The surface this binder covered, on a VOC family protein from Actinomycetes, combined a short helix, several strands and the loops around them, with charged and hydrophobic side chains lying side by side. The binder was a nanobody (VHH) of 117 residues. All structures and outcomes described here were computed from a structural model, so they are plausible predictions that no measurement has confirmed.

Target sequence: MARLHDIVIDCARPAVTARFWAAALDGYAVAPYDDAELARLRALGIAGPEDDPTVLVEPRGVGPRLWCRLVPEPKRTRNRLHLDLVSPAPP

Starting nanobody: QVQLVESGGGLVQSGDSLRLSCTASGRTDYLRTMGWYRQAPGKRRELVADILDEWITKYADSVKGRFTISRDNTKDTVYLQMNSLKPEDTAVYYCNAASFRSSEEYWGKGTQVTVSS

Here is the predicted structure of the unmutated complex.
């Protein structure tokens, strides 16, 4: 039986959208950045978290992670929510 | 942990194309970046191409316009389309990946690409 592991939210400004969902959802926060993540962004020409094309919002406890992902060339009516499922390991 | 398995290498003629694939398996948590490095005999390993998520890319100057990196997160697979191959592209090509919130990188065992004149 599958369980919900990740929710992907396509958006125009991932950092802004992520802060909205962290404030709206009890028990969720924007995942903190460490030095390695910041260095990876800089190596790809991304100045910092405000320009990150994918920002993670994660639960304190159990629950799906939220990925706020930049849509580089969206048409108008597009699906903005994607679900990712993980099957339980076999017994 | 995460295991990276490359495929698609081989012996080709100058001007030919090859497509490399690298599939991640094991505990395939979100891999923030995936990429390709290469090492020719007697040379240091060098970045060829890197991709963050599905579309933010960086290429070595020597391969720009000839190589294209792409990624299929539904299959945990990164591809390197190599066009207009030259003898100087001869190397072992290694897949690389980094998970979110980790300073550790994962490496494949490499696949040989040999381009004859």
């Amino acid at each position: 039986m599958a369980r919900l592991h990740d929710i992907v939210i396509d958006c125009a400004r991932p950092a802004v959208t992520a802060r909205f969902w962290a404030a709206a959802l009890d028990g969720y926060a924007v995942a903190p950045y460490d030095d390695a993540e910041l260095a990876r962004l800089r190596a790809l020409g991304i100045a910092g978290p405000e320009d990150d094309p994918t920002v993670l919002v994660e639960p304190r406890g159990v629950g799906p992670r939220l990925w706020c992902r930049l849509v580089p060339e969206p048409k108008r009516t597009r699906n903005r929510l994607h679900l990712d499922l993980v099957s339980p390991a076999p017994p | 942990q995460v295991q990276l398995v490359e495929s698609g290498g081989g012996l080709v003629q100058s001007g030919d194309s090859l497509r490399l694939s690298c599939t991640a398996s094991g505990r395939t948590d979100y891999l923030r970046t995936m990429g390709w490095y290469r090492q020719a005999p007697g040379k240091r390993r060098e970045l060829v191409a890197d991709i963050l998520d599905e579309w933010i890319t960086k290429y070595a100057d020597s391969v720009k316009g000839r190589f294209t990196i792409s990624r299929d997160n539904t299959k945990d697979t990164v591809y390197l389309q190599m066009n207009s191959l030259k003898p100087e592209d001869t190397a072992v090509y290694y897949c690389n990946a980094a998970s979110f919130r980790s300073s550790e990188e994962y490496w494949g065992k490499g696949t040989q690409v040999t381009v004859s004149s």

Residues are numbered sequentially along each chain, without an antibody numbering scheme. At the outset, the nanobody's CDR1 loop made salt bridges from Asp29 to target Arg65 and from Arg32 to target Glu37 and Asp52. In CDR2, Leu52 and Ile56 rested against target Leu44 and Pro53. In CDR3, Phe100 lay against target Glu37, Leu56 and Trp67, while Arg101 paired with target Glu58. Each mutant was made from the best nanobody so far, the incumbent, and compared with it.

Changing Tyr30 to Val in CDR1 left predicted binding essentially unchanged. The tyrosine had leaned on target Trp67, whereas valine found no lasting partner. A new hydrogen bond from the backbone of binder Arg101 to target Glu37 may have offset the loss.

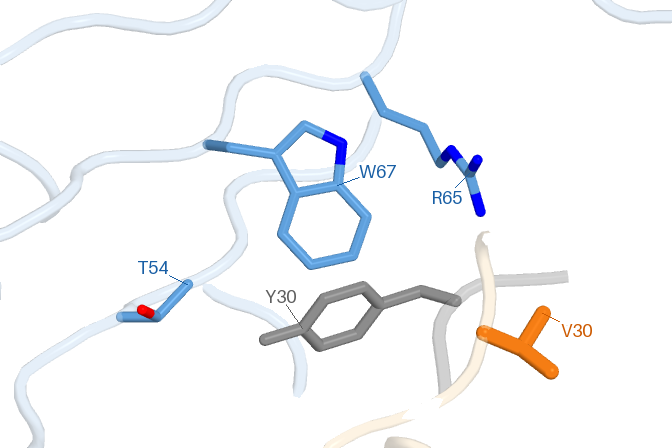
Tyr30 to Val, with the old side chain in gray, the new one in orange, and target Thr54, Arg65 and Trp67 in blue. Only one of the repeated predictions is pictured each time, with dashes for its possible hydrogen bonds; only those that persist from model to model count as bonds in the text.

With Ser99 to Asp in CDR3, the nanobody was predicted to bind worse. Serine had only grazed target Arg40, and the mutant could not be placed reliably on the target. So slight a contact does not explain the result.

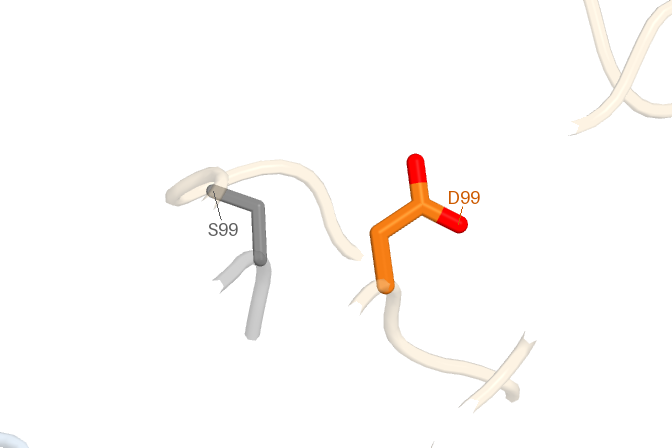
Ser99 to Asp, with no target residue near enough to be drawn.

A mutant combining Trp55 to Tyr in CDR2 with Ser99 to Leu and Ser103 to Gly in CDR3 scored about level with the incumbent and was not kept. Tryptophan had covered target Pro53, Leu70 and Pro72, which the smaller tyrosine merely brushed. Both CDR3 positions stayed on the fringe of the interface, and binder Phe100 lost its packing against target Glu37.

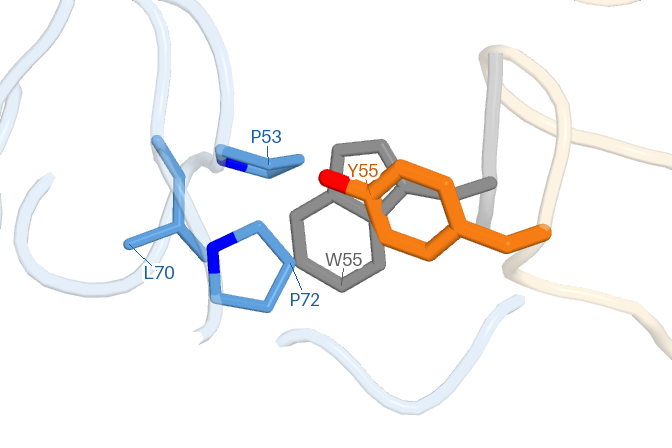
Trp55 to Tyr beside target Pro53, Leu70 and Pro72.

Thr33 to Gly in CDR1, together with Asp53 to Trp and Thr57 to Gly in CDR2, reduced predicted binding. Binder Asp53 had sat near the like charge of target Asp52, but it had also hydrogen-bonded to target Thr54. The threonines had only skimmed the target's helix. No clear binding mode emerged, perhaps because the tryptophan was too bulky or the glycines loosened the loops.

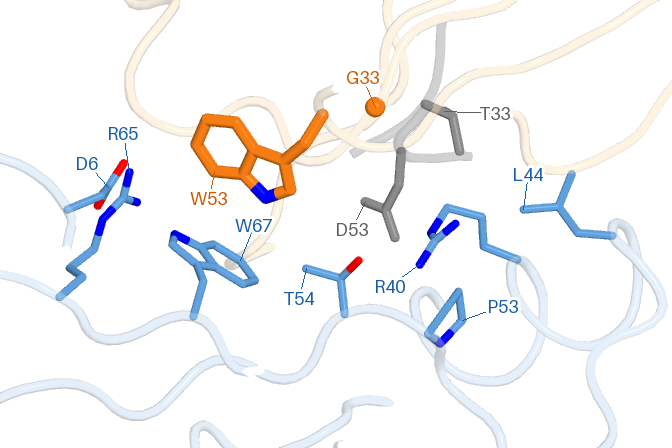
Asp53 to Trp and Thr33 to Gly, with target residues including Arg40, Leu44 and Thr54.

The calculation disfavored Arg32 to Leu in CDR1 combined with Ile56 to Val and Lys58 to Trp in CDR2. Leucine could not reproduce arginine's salt bridges to target Glu37 and Asp52, and the lysine that had hydrogen-bonded to the backbone of target Ala43 was gone too. Either loss could have contributed, although the modelled complex was too uncertain to tell.

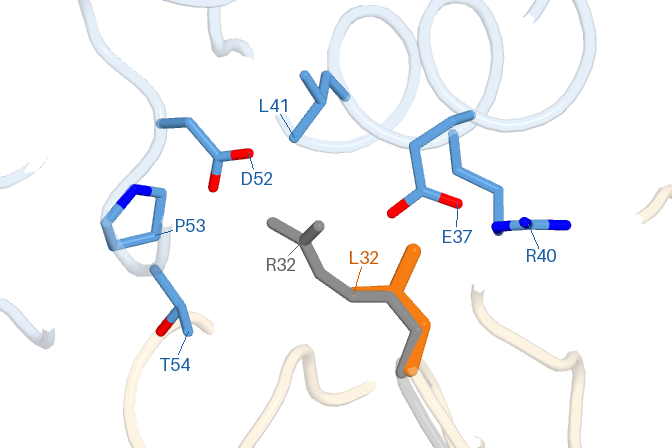
Arg32 to Leu, overlaid on the earlier pose, near target Glu37, Asp52 and Thr54.

Asp50 to Thr in CDR2, with Ser102 to Thr and Ser103 to Gly in CDR3, scored below the incumbent. Binder Asp50 and Ser103 had made glancing contact with target Leu44 and Ala36, respectively, and the Ser102 backbone had hydrogen-bonded to target Arg40. The mutant had no dependable placement, and these modest contacts offer no clear reason why.

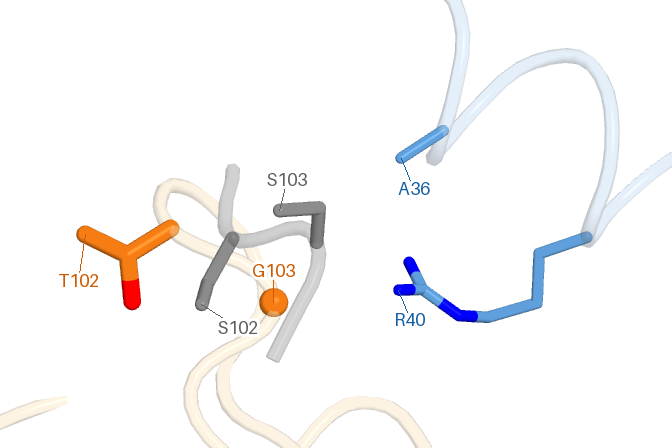
Ser102 to Thr and Ser103 to Gly next to target Ala36 and Arg40.

The mutant carrying Arg32 to Asn, Leu52 to Thr and Trp55 to Tyr was predicted to bind more weakly. It gave up the positive charge facing target Glu37 and Asp52 and shrank two hydrophobic side chains around target Pro53. Those combined losses may be why the model could not settle on an orientation.

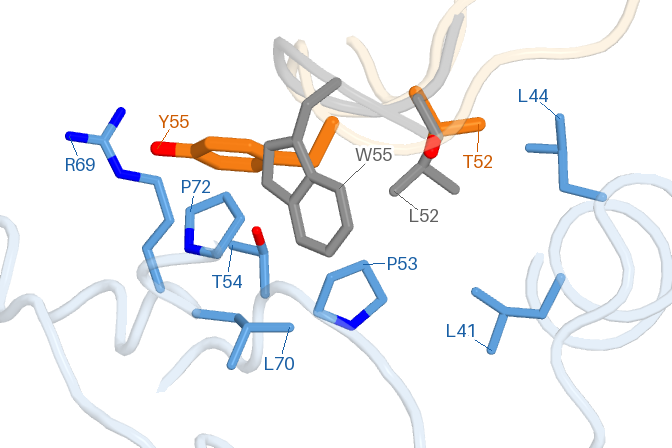
Trp55 to Tyr and Leu52 to Thr, superimposed on the earlier pose, with target Leu44, Pro53, Leu70 and Pro72.

Asp29 to His and Thr33 to Tyr in CDR1, with Ile56 to Val in CDR2, greatly improved predicted binding, and this mutant became the incumbent. Where threonine had hardly reached the helix, Tyr33 lay against target Glu37, Arg40 and Leu44 and hydrogen-bonded to Glu37. Tyrosine suits such a site because its ring can cover the nonpolar stems of charged side chains while its hydroxyl meets a polar tip. At position 29, the salt bridge to target Arg65 gave way to packing against target His5, and Val56 touched target Leu44 and Ile46.

The whole nanobody also shifted. Its Tyr30 gained packing and a backbone hydrogen bond with target Asp6, and Arg32 gained a hydrogen bond to target Thr54, while Asp53 and Lys58 lost their hydrogen bonds. Tyr33 is a tempting explanation for the gain, but the three substitutions were not separated.

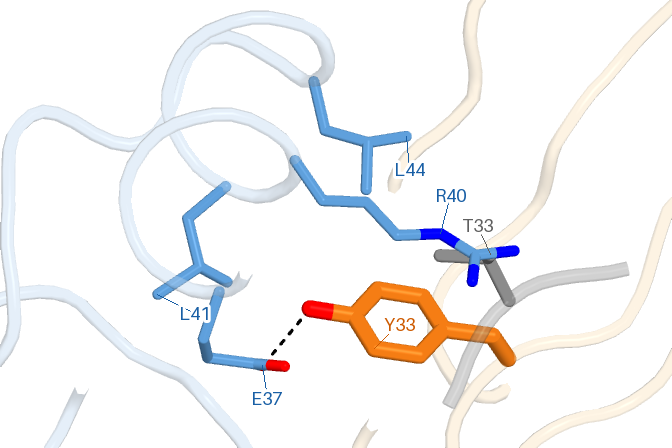
Thr33 to Tyr among target Glu37, Arg40, Leu41 and Leu44.

Predicted binding fell sharply with Tyr30 to Trp, Tyr33 to Glu and Phe100 to Trp. Glutamate replaced the ring on the helix with a negative charge that would probably repel target Glu37. The tryptophans enlarged two side chains that already had close neighbors, including target Trp67, so crowding was also possible. No reliable complex was available to distinguish these ideas.

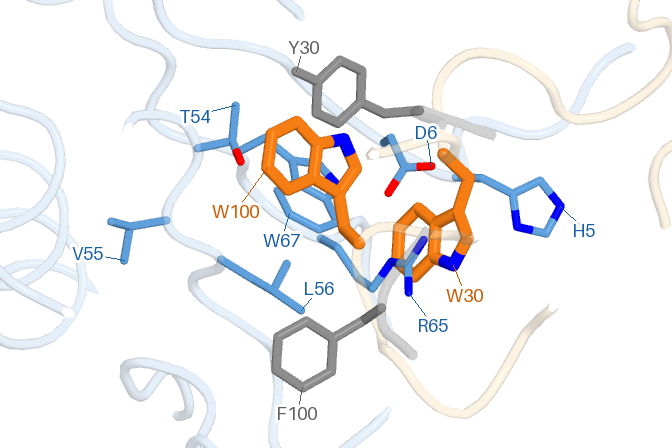
Phe100 to Trp and Tyr30 to Trp, laid over the earlier pose, with target Asp6, Thr54, Leu56 and Trp67.

On its own, Trp55 to Tyr was predicted to bind better and was carried forward. Tryptophan had pressed against target Arg69, Leu70 and Pro72, while tyrosine just reached Leu70. Binder Asp53 and Val56 also lost packing against target Thr54 and Ile46, respectively. These thinner contacts do not account for the improvement.

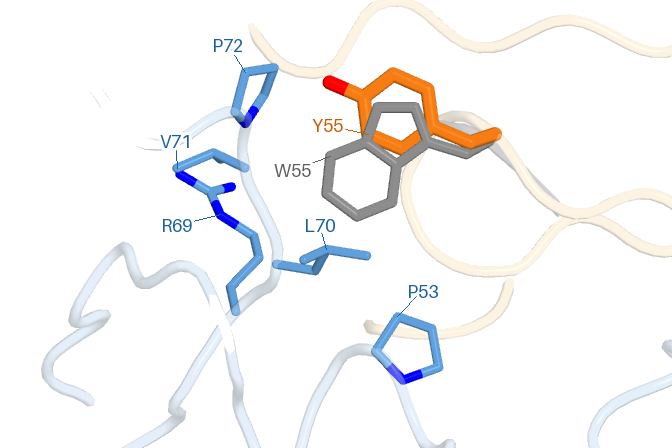
Trp55 to Tyr with target Pro53, Arg69, Leu70, Val71 and Pro72.

His29 to Asp and Tyr33 to Thr, both reversions, were combined with Ser99 to Leu, and the mutant scored far below the incumbent. Asp29 recovered its salt bridge to target Arg65, but Thr33 kept only Arg40 among the tyrosine's partners on the target helix. Leu99 lacked the hydrogen bond that serine had by then formed with target Arg65. The nanobody moved, taking Tyr30 off target Asp6 and Val8 and returning Asp53 to the vicinity of target Asp52. This suggests that His29, Tyr33 or both helped hold the newer orientation.

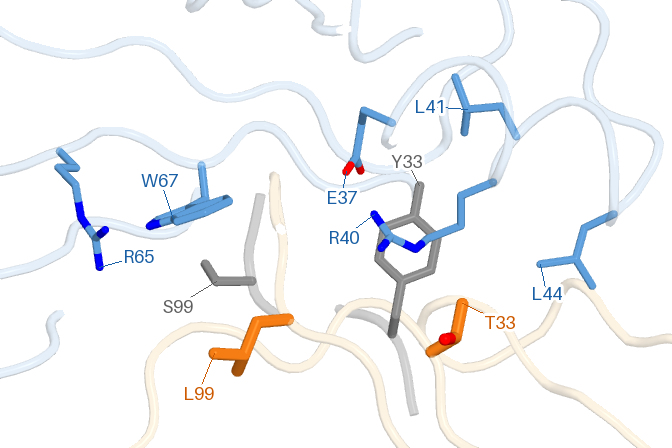
Tyr33 to Thr and Ser99 to Leu, with target Glu37, Arg40, Leu44 and Arg65.

The single substitution Tyr30 to Phe strongly reduced predicted binding. The ring still met target Asp6, Val8 and Trp67, but it lost contact with Thr54 and its backbone no longer bonded to Asp6. Elsewhere, binder Asp53 lost a salt bridge to target Arg69, Ser99 its bond to target Arg65, and Phe100 its contact with target Ala31. Removing one hydroxyl apparently disturbed all three loops.

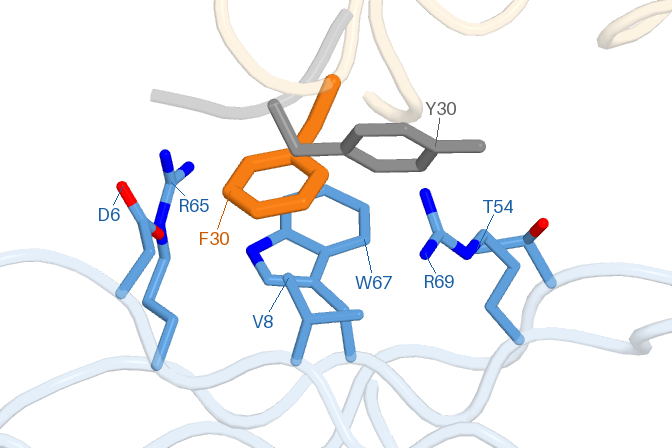
Tyr30 to Phe amid target Asp6, Val8, Thr54 and Trp67.

Leu52 to Glu, Val56 to Ile and Arg101 to Gln together were heavily disfavored by the calculation. The first put a charge where leucine had covered hydrophobic target Leu44 and Pro53, the second added bulk beside Leu44, and the third removed the charge paired with target Glu58. The charge changes seem the likelier causes, but the mutant's position on the target remained unresolved.

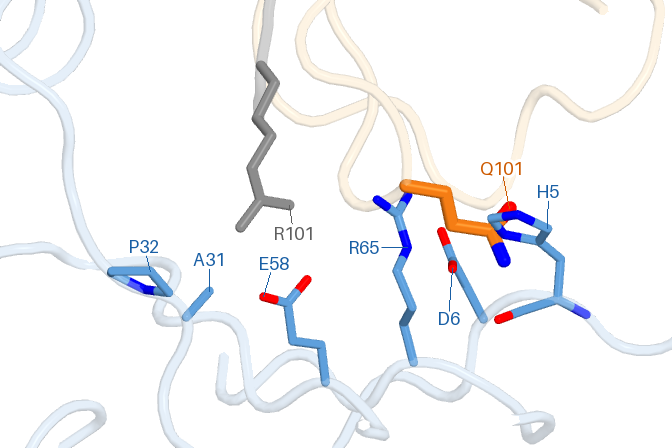
Arg101 to Gln, mapped onto the earlier pose, with target Ala31, Pro32, Glu58 and Arg65.

Changing Ser99 to Phe gave a nanobody predicted to bind much more weakly. The hydrogen bond to target Arg65 was exchanged for a backbone bond to target Arg40. In CDR1, Tyr30 lost its bond to target Asp6 and its packing against target Thr54, and Arg32 lost a bond to that threonine. The large ring may have nudged the nanobody out of register.

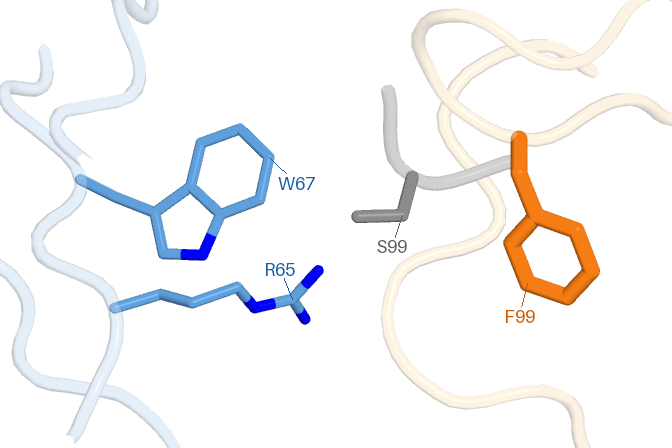
Ser99 to Phe near target Arg65 and Trp67.

Tyr30 to Phe, accompanied by Ser99 to Gly and Ser102 to Gly, improved predicted binding, and all three substitutions entered the incumbent. This time Phe30 kept the backbone bond to target Asp6 and nestled among Asp6, Thr54, Trp67 and Arg69. Ser99 had bonded to target Arg65 and Ser102 had lacked a stable partner, whereas both glycines lightly touched target Glu37. Binder Asp53, Val56 and Arg101 gained packing against target Thr54, Ile46 and Asp34, respectively. In exchange, binder Phe100 left target Trp67, and Asn96 and Glu105 lost their polar links to target Arg40.

Since Phe30 alone had scored so poorly, one or both glycines evidently changed the balance, perhaps by letting CDR3 adopt a shape that suited the other loops.

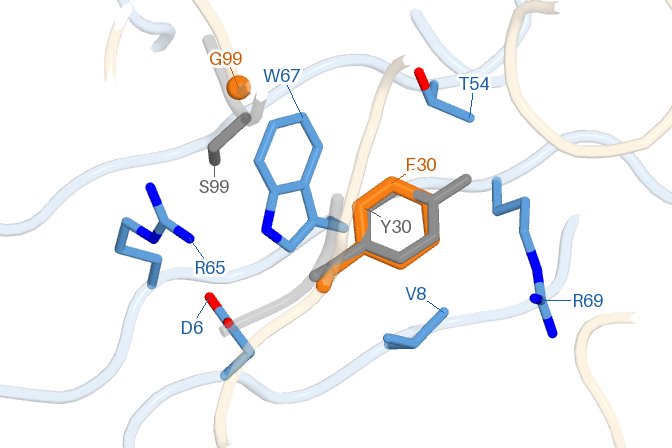
Tyr30 to Phe and Ser99 to Gly, with target Asp6, Thr54, Arg65, Trp67 and Arg69.

A mutant with Tyr33 to Thr, Phe100 to Leu and Arg101 to Ile was predicted to bind far worse. Besides losing the ring on the helix, it lost the one that had spanned target Ala31, Pro32, Tyr33, Glu37 and Leu56. Isoleucine also could not maintain the salt bridge to target Glu58. With so much removed and no convincing complex, the cost could not be assigned to any one change.

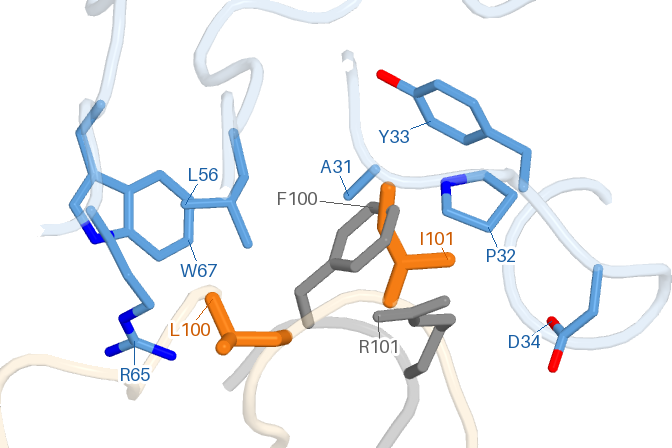
Arg101 to Ile and Phe100 to Leu alongside target Ala31, Pro32, Tyr33, Asp34 and Leu56.

Arg32 to Ser, Tyr33 to Asn and Leu52 to Ile brought a large drop in predicted binding. Arginine had linked target Glu37, Asp52, Thr54 and Trp67, a reach that serine lacks. Asparagine offered the helix less surface than tyrosine, and isoleucine altered the shape facing target Leu44, Pro53 and Thr54. Any of these might explain why no well-defined arrangement was found.

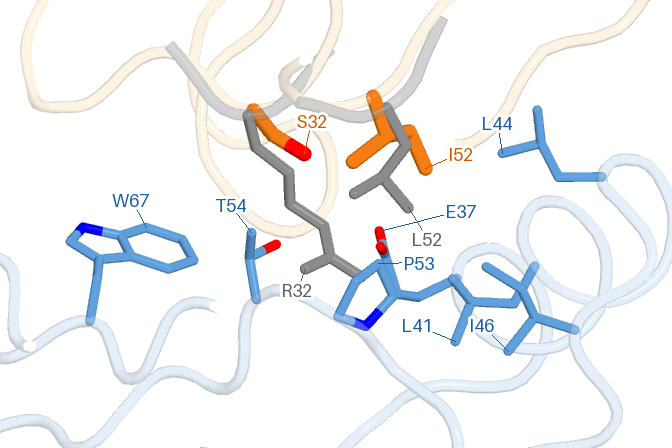
Leu52 to Ile and Arg32 to Ser, aligned to the earlier pose, with target Glu37, Leu44, Pro53 and Thr54.

The combination of Phe30 to Gln, Asp50 to Tyr and Asp53 to Glu scored far below the incumbent. Gln30 abandoned the ring's site around target Trp67 and only grazed Arg65. Tyr50 forfeited the salt bridge that aspartate had been making to target Arg40, and Glu53 scarcely met target Thr54, where aspartate had fitted against both Thr54 and Arg69. New packing between binder Tyr55 and target Arg69 was apparently little compensation.

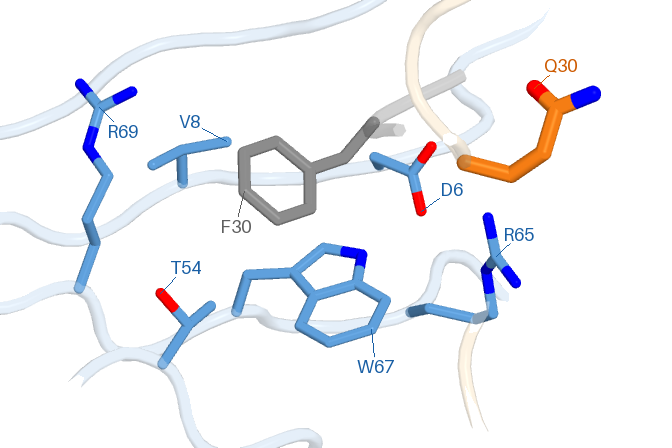
Phe30 to Gln with target Asp6, Thr54, Arg65, Trp67 and Arg69.

Leu52 to Gly alone greatly reduced predicted binding. It deleted the side chain that had covered target Leu44, Pro53 and Thr54, and the model could no longer position the nanobody with any certainty. Leucine probably served as a hydrophobic anchor, although glycine may also have made CDR2 too flexible.

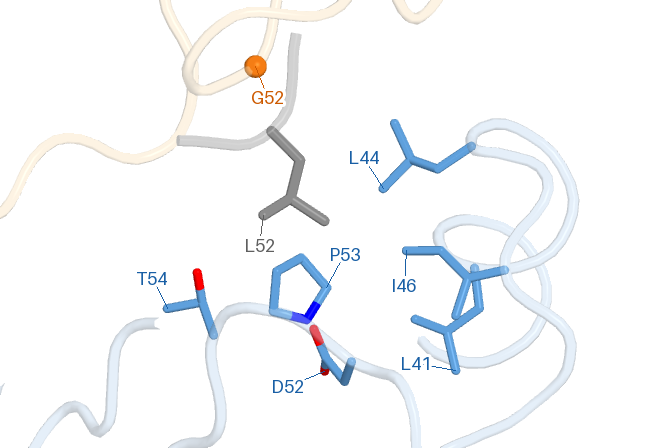
Leu52 to Gly near target Leu44, Ile46, Pro53 and Thr54.

The best design overall therefore carried Asp29 to His, Tyr30 to Phe, Thr33 to Tyr, Trp55 to Tyr, Ile56 to Val, Ser99 to Gly and Ser102 to Gly. It was predicted to bind far more tightly than the starting nanobody, and its interface was modelled with confidence.

Final nanobody: QVQLVESGGGLVQSGDSLRLSCTASGRTHFLRYMGWYRQAPGKRRELVADILDEYVTKYADSVKGRFTISRDNTKDTVYLQMNSLKPEDTAVYYCNAAGFRGSEEYWGKGTQVTVSS

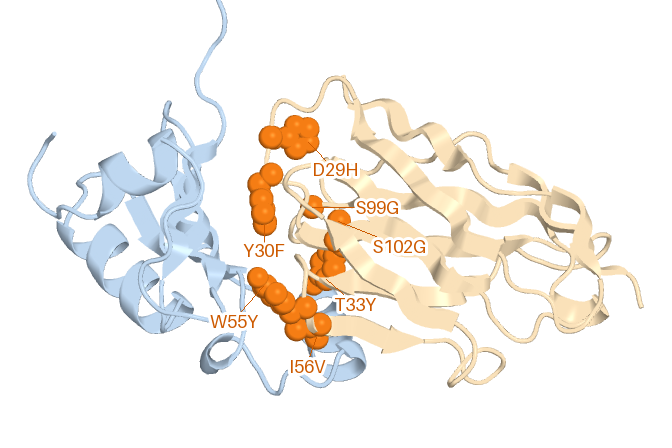
The whole final complex, with the target in pale blue, the binder in pale orange and side chains that differ from the start as orange spheres.

For this target, the predictions favored a binder that engaged the helix and the strands together. In CDR1, that meant Tyr33 against target Glu37, Arg40 and Leu44, the long, positive Arg32 between target Glu37 and Asp52, and His29 beside target His5. Once the nanobody had shifted, position 30 appeared to need an aromatic ring near target Asp6 and Trp67, with phenylalanine favored only alongside the CDR3 glycines. In CDR2, the clearest case was for hydrophobic Leu52 over target Leu44 and Pro53, with Val56 nearby, acidic Asp50 opposite target Arg40, and tyrosine preferred to tryptophan at 55. In CDR3, the favored designs kept aromatic Phe100 against target Leu56 and the nearby loop, positive Arg101 at target Glu58, and small residues at 99 and 102.

The calculation disfavored removing the Leu52 side chain and placing aspartate or phenylalanine at 99. It also disfavored mutants that neutralized Arg32 or Arg101, shrank Tyr33, or put an acid at 33 or 52, although those warnings are less certain because each came from several substitutions made at once.